# Mutating an antibody against Replication factor A protein 3

The surface this antibody covers on Replication factor A protein 3, from Serendipita, takes in a short helix, neighbouring loops and several strands bearing both acidic and basic side chains. The binder is an Fv, a pair of heavy-chain and light-chain variable domains, numbered sequentially along each chain. Every structure and every change in binding here comes from computation, not measurement.

Target sequence: MDHKAPRVNAARMRSYLGETVRCPCKIKSINGNRAVVELADGGDIEVSISDDGNIRDKFVEIVGKVETPTTLKMFTALNLGDNIDMAAVNHTIELMHTAVMAEYWGTKP

Starting design: VH: EVQLVESGGGLVQPGGSLRLSCAASGFTVISAMMHWVRQAPGKGLEWVAATDPYSGYITYADSVKGRFTISADTSKNTAYLQMNSLRAEDTAVYYCARDAGKNPNYLLYWGQGTLVTVSS VL: DIQMTQSPSSLSASVGDRVTITCRASQSTSILFAWYQQKPGKAPKLLIYSADTLQSGVPSRFSGSRSGTDFTLTISSLQPEDFATYYCQQASDPPTFGQGTKVEIK

Predicted starting complex, target first:
């Protein structure tokens, strides 16, 4: 089975407190080692970024640890370009968190 | 329809204790970040505490840390604020609030409040 | 904790006026801000989140903006139903509110 961290939106961050997640998001601001990003459901979170962050695109997927229900410590980011349908991404995140899919994939419904 | 109804307010002497309840309907408290916000008569809003019943995450304002305890009972769909060692400056209307669903600290749904008066 | 300094504490304006309320954060690292409206005897109502995004059902005469650590709520054409007290909030953890601005209609 795939052992990758689950993809989450802002509403589901709190379900993964202390765990590693994947957050498809739109960059809203970066100031020093902090960023604010909009996750696929439109919710904003804060991200602690490192100097290794290579964020260049409007849309990224951030892999990181959920520090609080509103904050993520970034491990890495994957640039996704400037044209991502976040509504479709959000729909996929919610499908992976249905009761049936959660049992199969180990996500938290 | 999301609704929040606070109860348990009243008159209490300094040093006393009081427990506030926030009965929720239209959602389950385990699915939300629950907050308490207070407002002293004629004054502004002061955030007091929050809990995420699912993860057990809890946070308090410095002004109440050590004296107040936030909790939730998912079987009763109710959040609580246990207030101990009450002081006159704790006199306020206490609101229960729920996050916006997307962002745990933007407060979309509010109850109508319950008045706590701490007076000798 | 991030301190929020809100100004003015009160203002008077006429129907149709453009009204501006400012909130300054003690730190420059976050744009997680909201604005709330509170009428006497009522709970606060969320108007704006993410500094500039209107909550559903809020009239378009309300807008929010940011410049550095300064956050601004603007009412482009004040209506009689807009007299209320307005609060800013930073929504980092832990959240904090400004002291409020009472808007009175002449």
């Amino acid at each position: 089975m795939d052992h990758k961290a689950p993809r989450v939106n802002a509403a589901r961050m709190r379900s993964y407190l202390g765990e590693t997640v994947r957050c498809p998001c739109k960059i809203k601001s970066i100031n020093g080692n902090r960023a604010v990003v909009e996750l696929a459901d439109g919710g904003d979170i804060e991200v602690s970024i490192s100097d290794d962050g290579n964020i260049r695109d409007k849309f990224v997927e951030i892999v990181g640890k959920v520090e609080t229900p509103t904050t993520l410590k970034m491990f890495t980011a994957l640039n996704l370009g400037d044209n991502i349908d976040m509504a479709a991404v959000n729909h996929t995140i919610e499908l992976m968190h249905t009761a049936v899919m959660a049992e199969y994939w180990g996500t938290k419904p | 329809e999301v609704q929040l109804v606070e109860s348990g307010g009243g008159l209490v002497q300094p040093g006393g204790s009081l427990r506030l309840s926030c009965a929720a309907s239209g959602f389950t408290v385990i699915s939300a970040m629950m907050h308490w916000v207070r407002q002293a008569p004629g004054k502004g809003l002061e955030w007091v505490a929050a809990t995420d019943p699912y993860s057990g995450y809890i946070t308090y304002a410095d002004s109440v840390k050590g004296r107040f305890t936030i909790s939730a009972d998912t079987s009763k769909n109710t959040a609580y604020l246990q207030m101990n060692s009450l002081r006159a400056e704790d006199t306020a209307v206490y609101y229960c609030a729920r996050d916006a669903g997307k962002n745990p600290n933007y407060l979309l749904y509010w109850g109508q409040g319950t008045l706590v008066t701490v007076s000798s | 904790d991030i301190q929020m300094t809100q100004s003015p504490s009160s203002l008077s304006a006429s129907v149709g006026d453009r009204v501006t309320i400012t909130c300054r954060a003690s730190q420059s690292t976050s744009i997680l801000f909201a604005w709330y409206q509170q009428k006497p005897g009522k709970a606060p109502k969320l108007l704006i989140y993410s500094a500039d995004t209107l909550q559903s059902g809020v009239p378009s005469r309300f807008s929010g903006s940011r410049s550095g650590t300064d956050f601004t709520l603007t009412i482009s054409s004040l209506q009689p139903e807009d007299f209320a007290t307005y609060y800013c909030q930073q929504a980092s953890d832990p959240p904090t509110f400004g002291q409020g601005t009472k808007v009175e209609i002449k």

The starting design is the first lead, and each trial modifies the current lead.

## Trial 1: heavy-chain N103H

Heavy-chain Asn103, in CDR-H3, hydrogen-bonds to the backbone of target Asp44. With N103H, would the binder hold the target more firmly?

Prediction: Yes, far more firmly, and this becomes the current lead. His103 rests against target Asp44 and Thr70, its ring probably filling the space between strand and loop better. Other contacts shift too: heavy-chain Ile30 gains a backbone hydrogen bond to target Arg14, while heavy-chain Lys102 loses its bond to target Asp41.

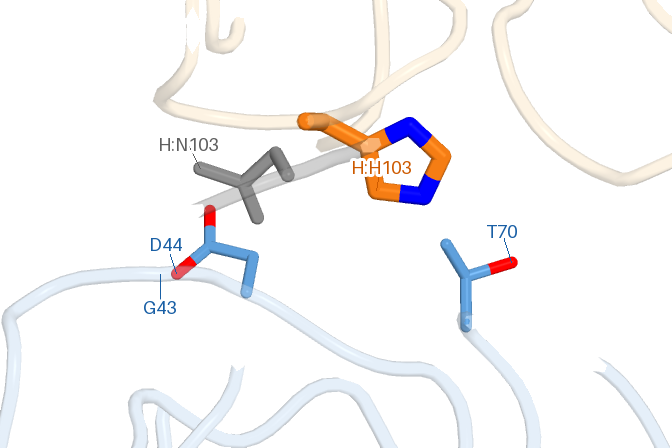
Heavy-chain N103H beside target Gly43, Asp44 and Thr70, with the old side chain gray, the new one orange and target residues blue. Only one of the repeated predictions is pictured each time, with dashes for its possible hydrogen bonds; only those that persist from model to model count as bonds in the text.

## Trial 2: heavy-chain D52Q + light-chain D93S

Heavy-chain Asp52, in CDR-H2, lies against target Arg14 and Pro69 and forms a salt bridge with the arginine. Light-chain Asp93 only grazes target Glu46 and Thr68. Is binding tighter or looser after D52Q + D93S?

Prediction: Much looser, so the lead stays. The model cannot place the binder reliably. The longer glutamine may fit poorly, but the effects of the two mutations cannot be separated.

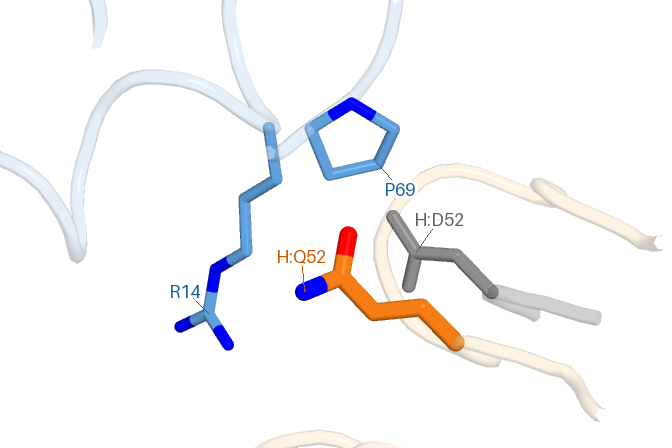
Heavy-chain D52Q with target Arg14 and Pro69.

## Trial 3: light-chain L32Y

Light-chain Leu32, in CDR-L1, sits against target Val36, Asp44 and Glu46. How does L32Y affect binding?

Prediction: Very negatively, and the mutation is dropped. No dependable binding pose emerges. Tyrosine's long, rigid side chain is plausibly too bulky for a spot pressed against the target's strands.

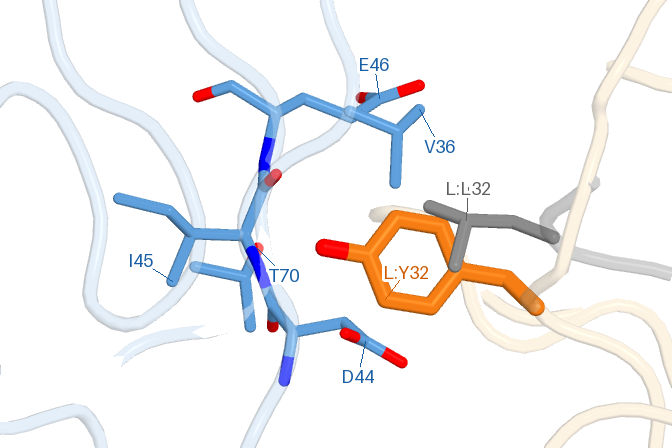
Light-chain L32Y with target Val36, Asp44, Ile45, Glu46 and Thr70.

## Trial 4: heavy-chain Y54E

Heavy-chain Tyr54, in CDR-H2, leans on Arg14 and Ser15 of the target's helix and hydrogen-bonds to the serine. If the budget covers only variants that improve binding, does Y54E qualify?

Prediction: It doesn't; binding is flat and the lead stays. Glu54 keeps the hydrogen bond and forms a salt bridge with Arg14, but no longer packs against Ser15. The charge pairing may merely offset lost packing and the cost of shedding water.

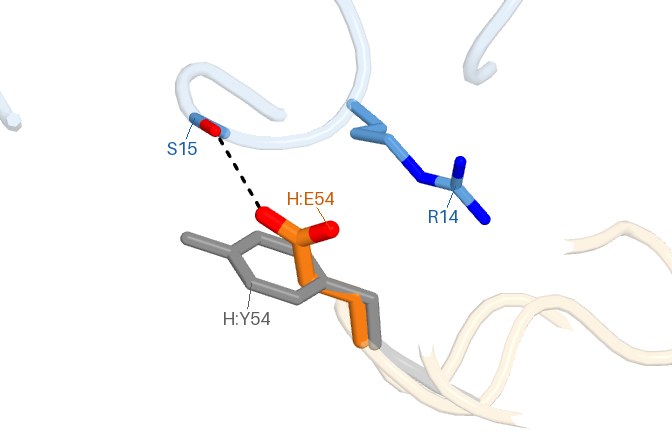
Heavy-chain Y54E with target Arg14 and Ser15.

## Trial 5: heavy-chain D52N

Heavy-chain Asp52 pairs its charge with target Arg14 and touches target Pro69. Does D52N weaken the interaction?

Prediction: No, it is essentially unaffected, and the lead is unchanged. Asn52 still touches Arg14, without the salt bridge or the Pro69 contact. The pose shifts, bringing heavy-chain Met33 and Ser55 to Arg14 as heavy-chain Ile30 and Tyr54 leave it. The charge therefore seems dispensable, and its loss alone is unlikely to explain trial 2.

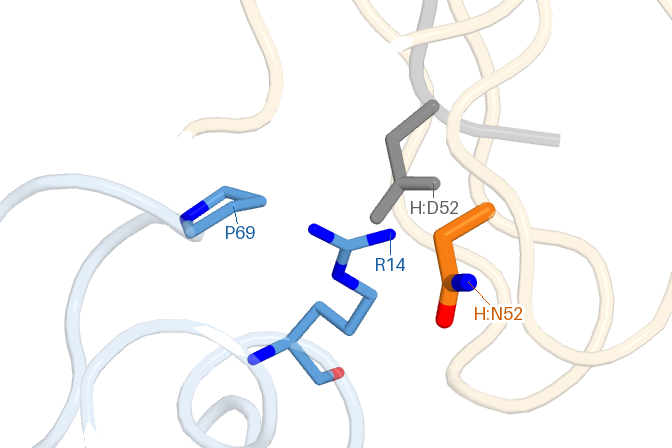
Heavy-chain D52N with target Arg14 and Pro69.

## Trial 6: heavy-chain I30F + S31E

Heavy-chain Ile30 and Ser31, in CDR-H1, hydrogen-bond to target Arg14 through their backbones. Is I30F + S31E deleterious to binding?

Prediction: No, it is neutral, and neither mutation is kept. Phe30 and Glu31 make the same bonds, probably because backbone atoms remain available whichever side chain is attached.

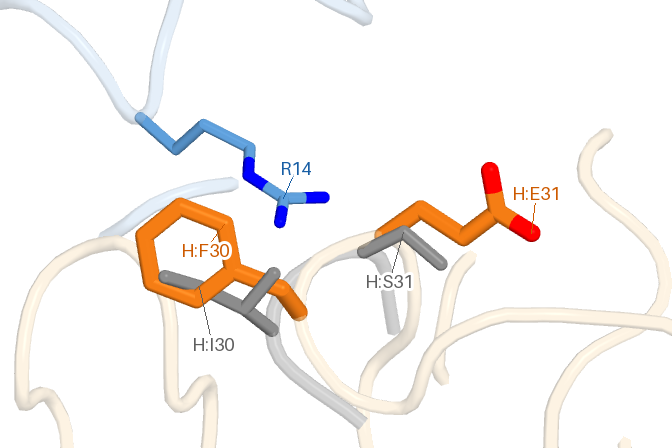
Heavy-chain I30F + S31E with target Arg14.

## Trial 7: heavy-chain S31N

The backbone of heavy-chain Ser31 bonds to target Arg14. Would S31N give the binder a firmer hold?

Prediction: No, about as firm as before, so serine stays. Asn31 merely brushes Arg14, which suggests that this particular bond contributes little.

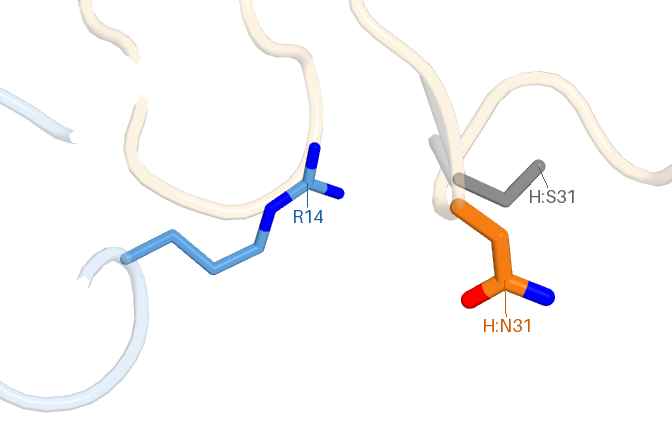
Heavy-chain S31N with target Arg14.

## Trial 8: heavy-chain G101K

Heavy-chain Gly101, in CDR-H3, has no consistent contact with the target. Tighter or looser binding after G101K?

Prediction: Tighter, and this becomes the current lead. Lys101 only skims target Gly43, so contacts do not explain the gain. Replacing glycine might steady the loop, or the positive charge might suit the acidic target residues nearby.

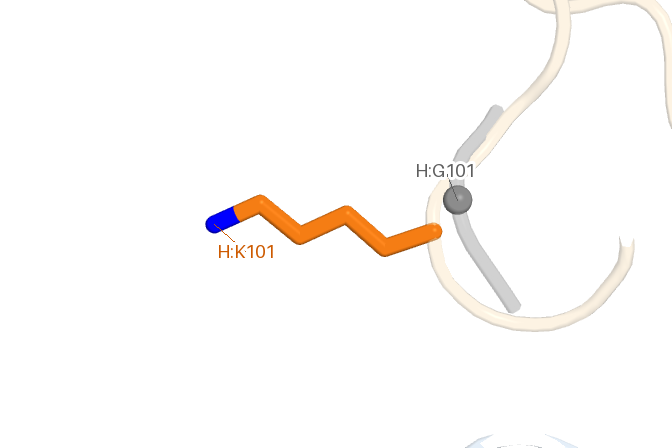
Heavy-chain G101K, with no target residue close enough to draw.

## Trial 9: heavy-chain K102T + L108D

Heavy-chain Lys102 forms salt bridges with target Glu38 and Asp44, despite the like charge of target Lys28 nearby. It also hydrogen-bonds to the backbone of target Gly42, lies against Asp44 and bonds with it backbone to backbone. Heavy-chain Leu108, also in CDR-H3, makes no lasting target contact. How does K102T + L108D affect binding?

Prediction: Very negatively; the lead stays. Thr102 just grazes target Gly42 and Gly43, and heavy-chain Asp108 makes no steady contact. Heavy-chain Met33 and His103 also let go of target Pro69 and Thr70, respectively. The lost salt bridges probably matter, though this pair alone cannot establish that.

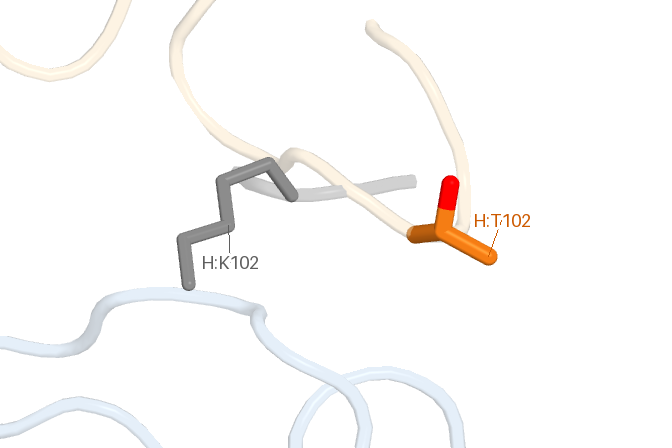
Heavy-chain K102T, with the old binder laid onto the new pose and no target residue close enough to draw.

## Trial 10: heavy-chain K102T

Heavy-chain Lys102 reaches target Glu38, Gly42 and Asp44. Does K102T by itself qualify as an improvement worth paying for?

Prediction: It doesn't; binding goes down and lysine stays. Thr102 retains only the backbone bond with Asp44, being short and uncharged where the acids appear to want a long, positive partner. The drop is smaller than in trial 9, suggesting that L108D adds harm there, perhaps by disturbing the loop.

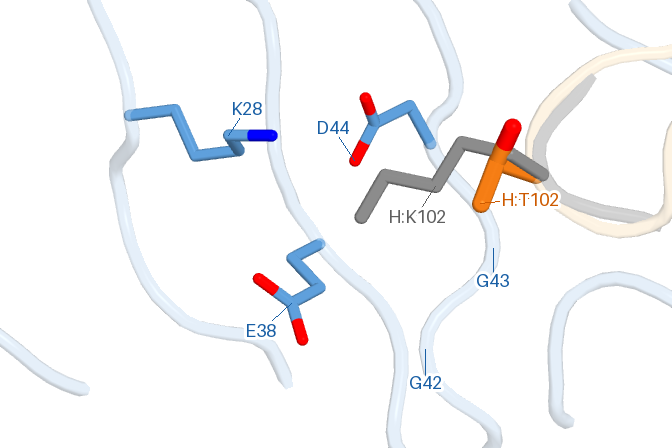
Heavy-chain K102T with target Lys28, Glu38, Gly42, Gly43 and Asp44.

## Trial 11: heavy-chain I30E

Heavy-chain Ile30 meets target Arg14 through a backbone hydrogen bond. Does I30E weaken the interaction?

Prediction: No, it is essentially unaffected, and the lead stands. Glu30 keeps the bond and forms no salt bridge, while light-chain Ile31 slips off target Lys28. As in trial 6, the side chain at heavy-chain position 30 seems to matter little.

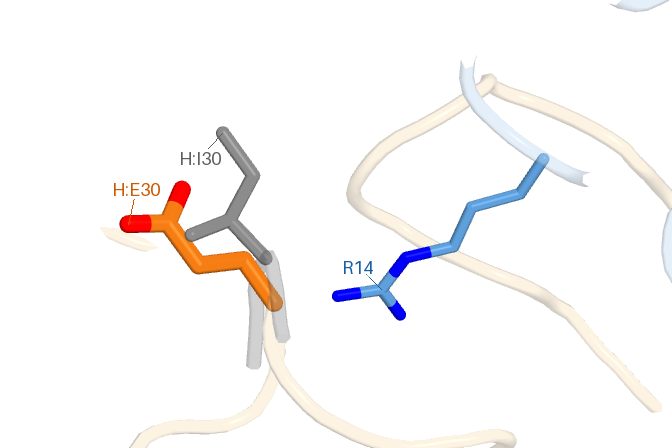
Heavy-chain I30E with target Arg14.

## Trial 12: light-chain S30Q

Light-chain Ser30, in CDR-L1, makes glancing contact with target Asn31, Val36 and Glu46. Is S30Q deleterious to binding?

Prediction: No, it is neutral, and is not carried forward. Gln30 settles against target Asn31 and Val36 and hydrogen-bonds to target Ser29 and the backbone of target Arg34. These bonds may simply replace bonds to water, at the price of immobilizing a flexible side chain.

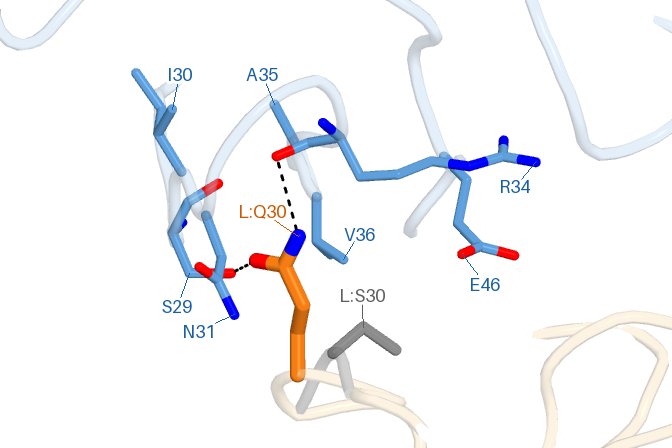
Light-chain S30Q with target Ser29, Ile30, Asn31, Arg34, Ala35, Val36 and Glu46.

## Trial 13: heavy-chain Y57W

Heavy-chain Tyr57, in CDR-H2, covers target Thr68 and Pro69. With Y57W, would the binder grip more firmly?

Prediction: No, about as firmly as before, so tyrosine stays. Trp57 covers the same residues. Aromatic rings sit well against proline, and the larger one apparently finds nothing further to hold.

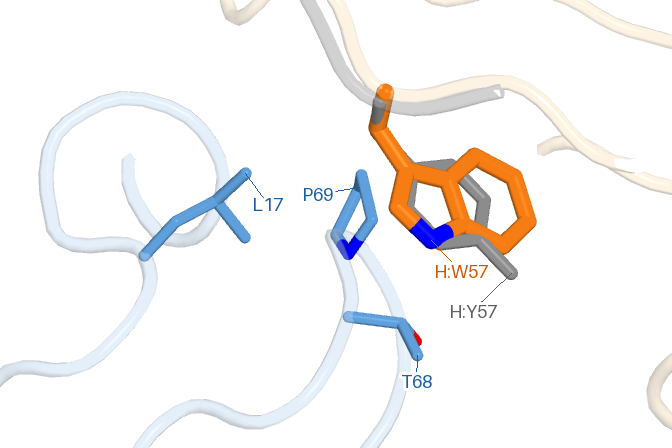
Heavy-chain Y57W with target Leu17, Thr68 and Pro69.

## Trial 14: heavy-chain K102Y

Heavy-chain Lys102 offers its charge to target Glu38 and Asp44. Is binding tighter or looser after K102Y?

Prediction: Much looser, and the lead stays. Tyr102 keeps only the backbone bond with Asp44, and a new hydrogen bond from light-chain Ser50 to that residue does not compensate. Like threonine, tyrosine lacks the charge, and its bulk may account for the steeper loss.

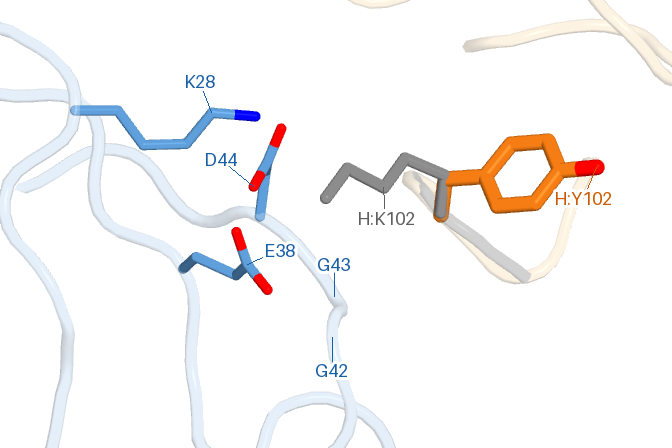
Heavy-chain K102Y with target Lys28, Glu38, Gly42, Gly43 and Asp44.

## Trial 15: heavy-chain Y54L + K102T

Heavy-chain Tyr54 rests on target Arg14 and Ser15, while heavy-chain Lys102 engages target Glu38, Gly42 and Asp44. How does Y54L + K102T affect binding?

Prediction: Negatively, so the pair is dropped. Leu54 touches only Arg14, and Thr102 again keeps just its backbone bond, with light-chain Ser50 bonding to Asp44. The result resembles K102T alone, which points to the missing lysine as the likely cause.

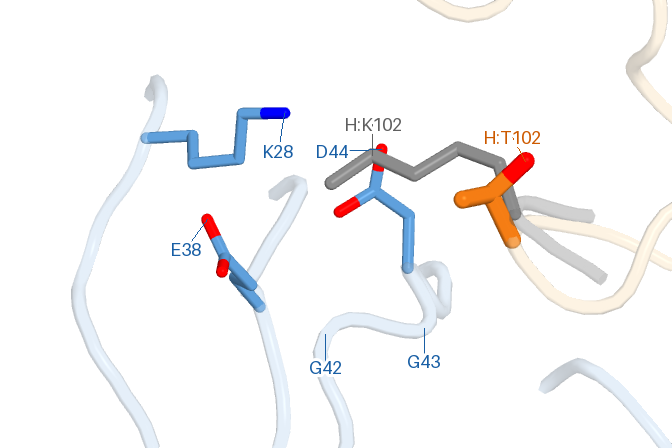
Heavy-chain K102T with target Lys28, Glu38, Gly42, Gly43 and Asp44.

## Trial 16: heavy-chain Y54L + D99G

Heavy-chain Tyr54 lies against target Arg14 and Ser15. Heavy-chain Asp99, in CDR-H3, has no regular contact with the target. On a budget reserved for improvements, does Y54L + D99G qualify?

Prediction: It qualifies; binding goes up, and this becomes the current lead. Leu54 touches Arg14 alone and Gly99 makes no steady contact, so the contacts leave the gain unexplained. Removing the aspartate might relax the loop or ease repulsion from the target's acids, but neither mutation is tested alone.

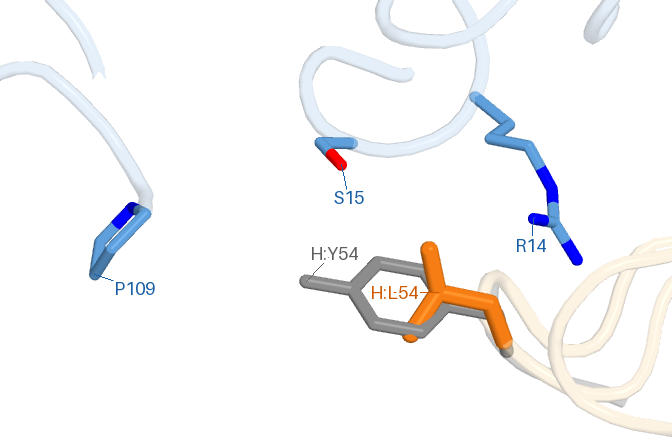
Heavy-chain Y54L with target Arg14, Ser15 and Pro109.

## The best design

The overall best carries heavy-chain Y54L + D99G + G101K + N103H and the original light chain. It is predicted to bind far better than the start, with a confidently modelled interface.

Final design: VH: EVQLVESGGGLVQPGGSLRLSCAASGFTVISAMMHWVRQAPGKGLEWVAATDPLSGYITYADSVKGRFTISADTSKNTAYLQMNSLRAEDTAVYYCARGAKKHPNYLLYWGQGTLVTVSS VL: DIQMTQSPSSLSASVGDRVTITCRASQSTSILFAWYQQKPGKAPKLLIYSADTLQSGVPSRFSGSRSGTDFTLTISSLQPEDFATYYCQQASDPPTFGQGTKVEIK

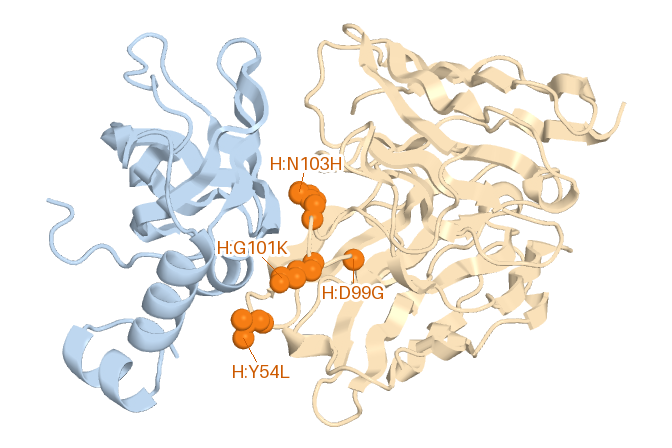
The final complex, with the target pale blue, the binder pale orange and the side chains that differ from the start as orange spheres.

## What this target wants from a binder

The predictions favor a long, positive side chain at heavy-chain 102, where lysine reaches target Glu38 and Asp44, and histidine at heavy-chain 103, against target Thr70. They also favor lysine over glycine at heavy-chain 101, and heavy-chain Leu54 together with Gly99, for reasons the contacts do not reveal.

Around target Arg14, the predictions accept aspartate or asparagine at heavy-chain 52 and varied side chains at heavy-chain 30 and 31. Either tyrosine or tryptophan at heavy-chain 57 suits target Thr68 and Pro69. On the strands, light-chain Leu32 fits against target Val36 and Glu46, supported by light-chain Ile31 and Ser92, which remain untested.

The predictions disfavor threonine or tyrosine at heavy-chain 102, tyrosine at light-chain 32, heavy-chain D52Q combined with light-chain D93S, and probably aspartate at heavy-chain 108. Extra acids near target Arg14 and extra hydrogen bonds from light-chain 30 bring no predicted gain.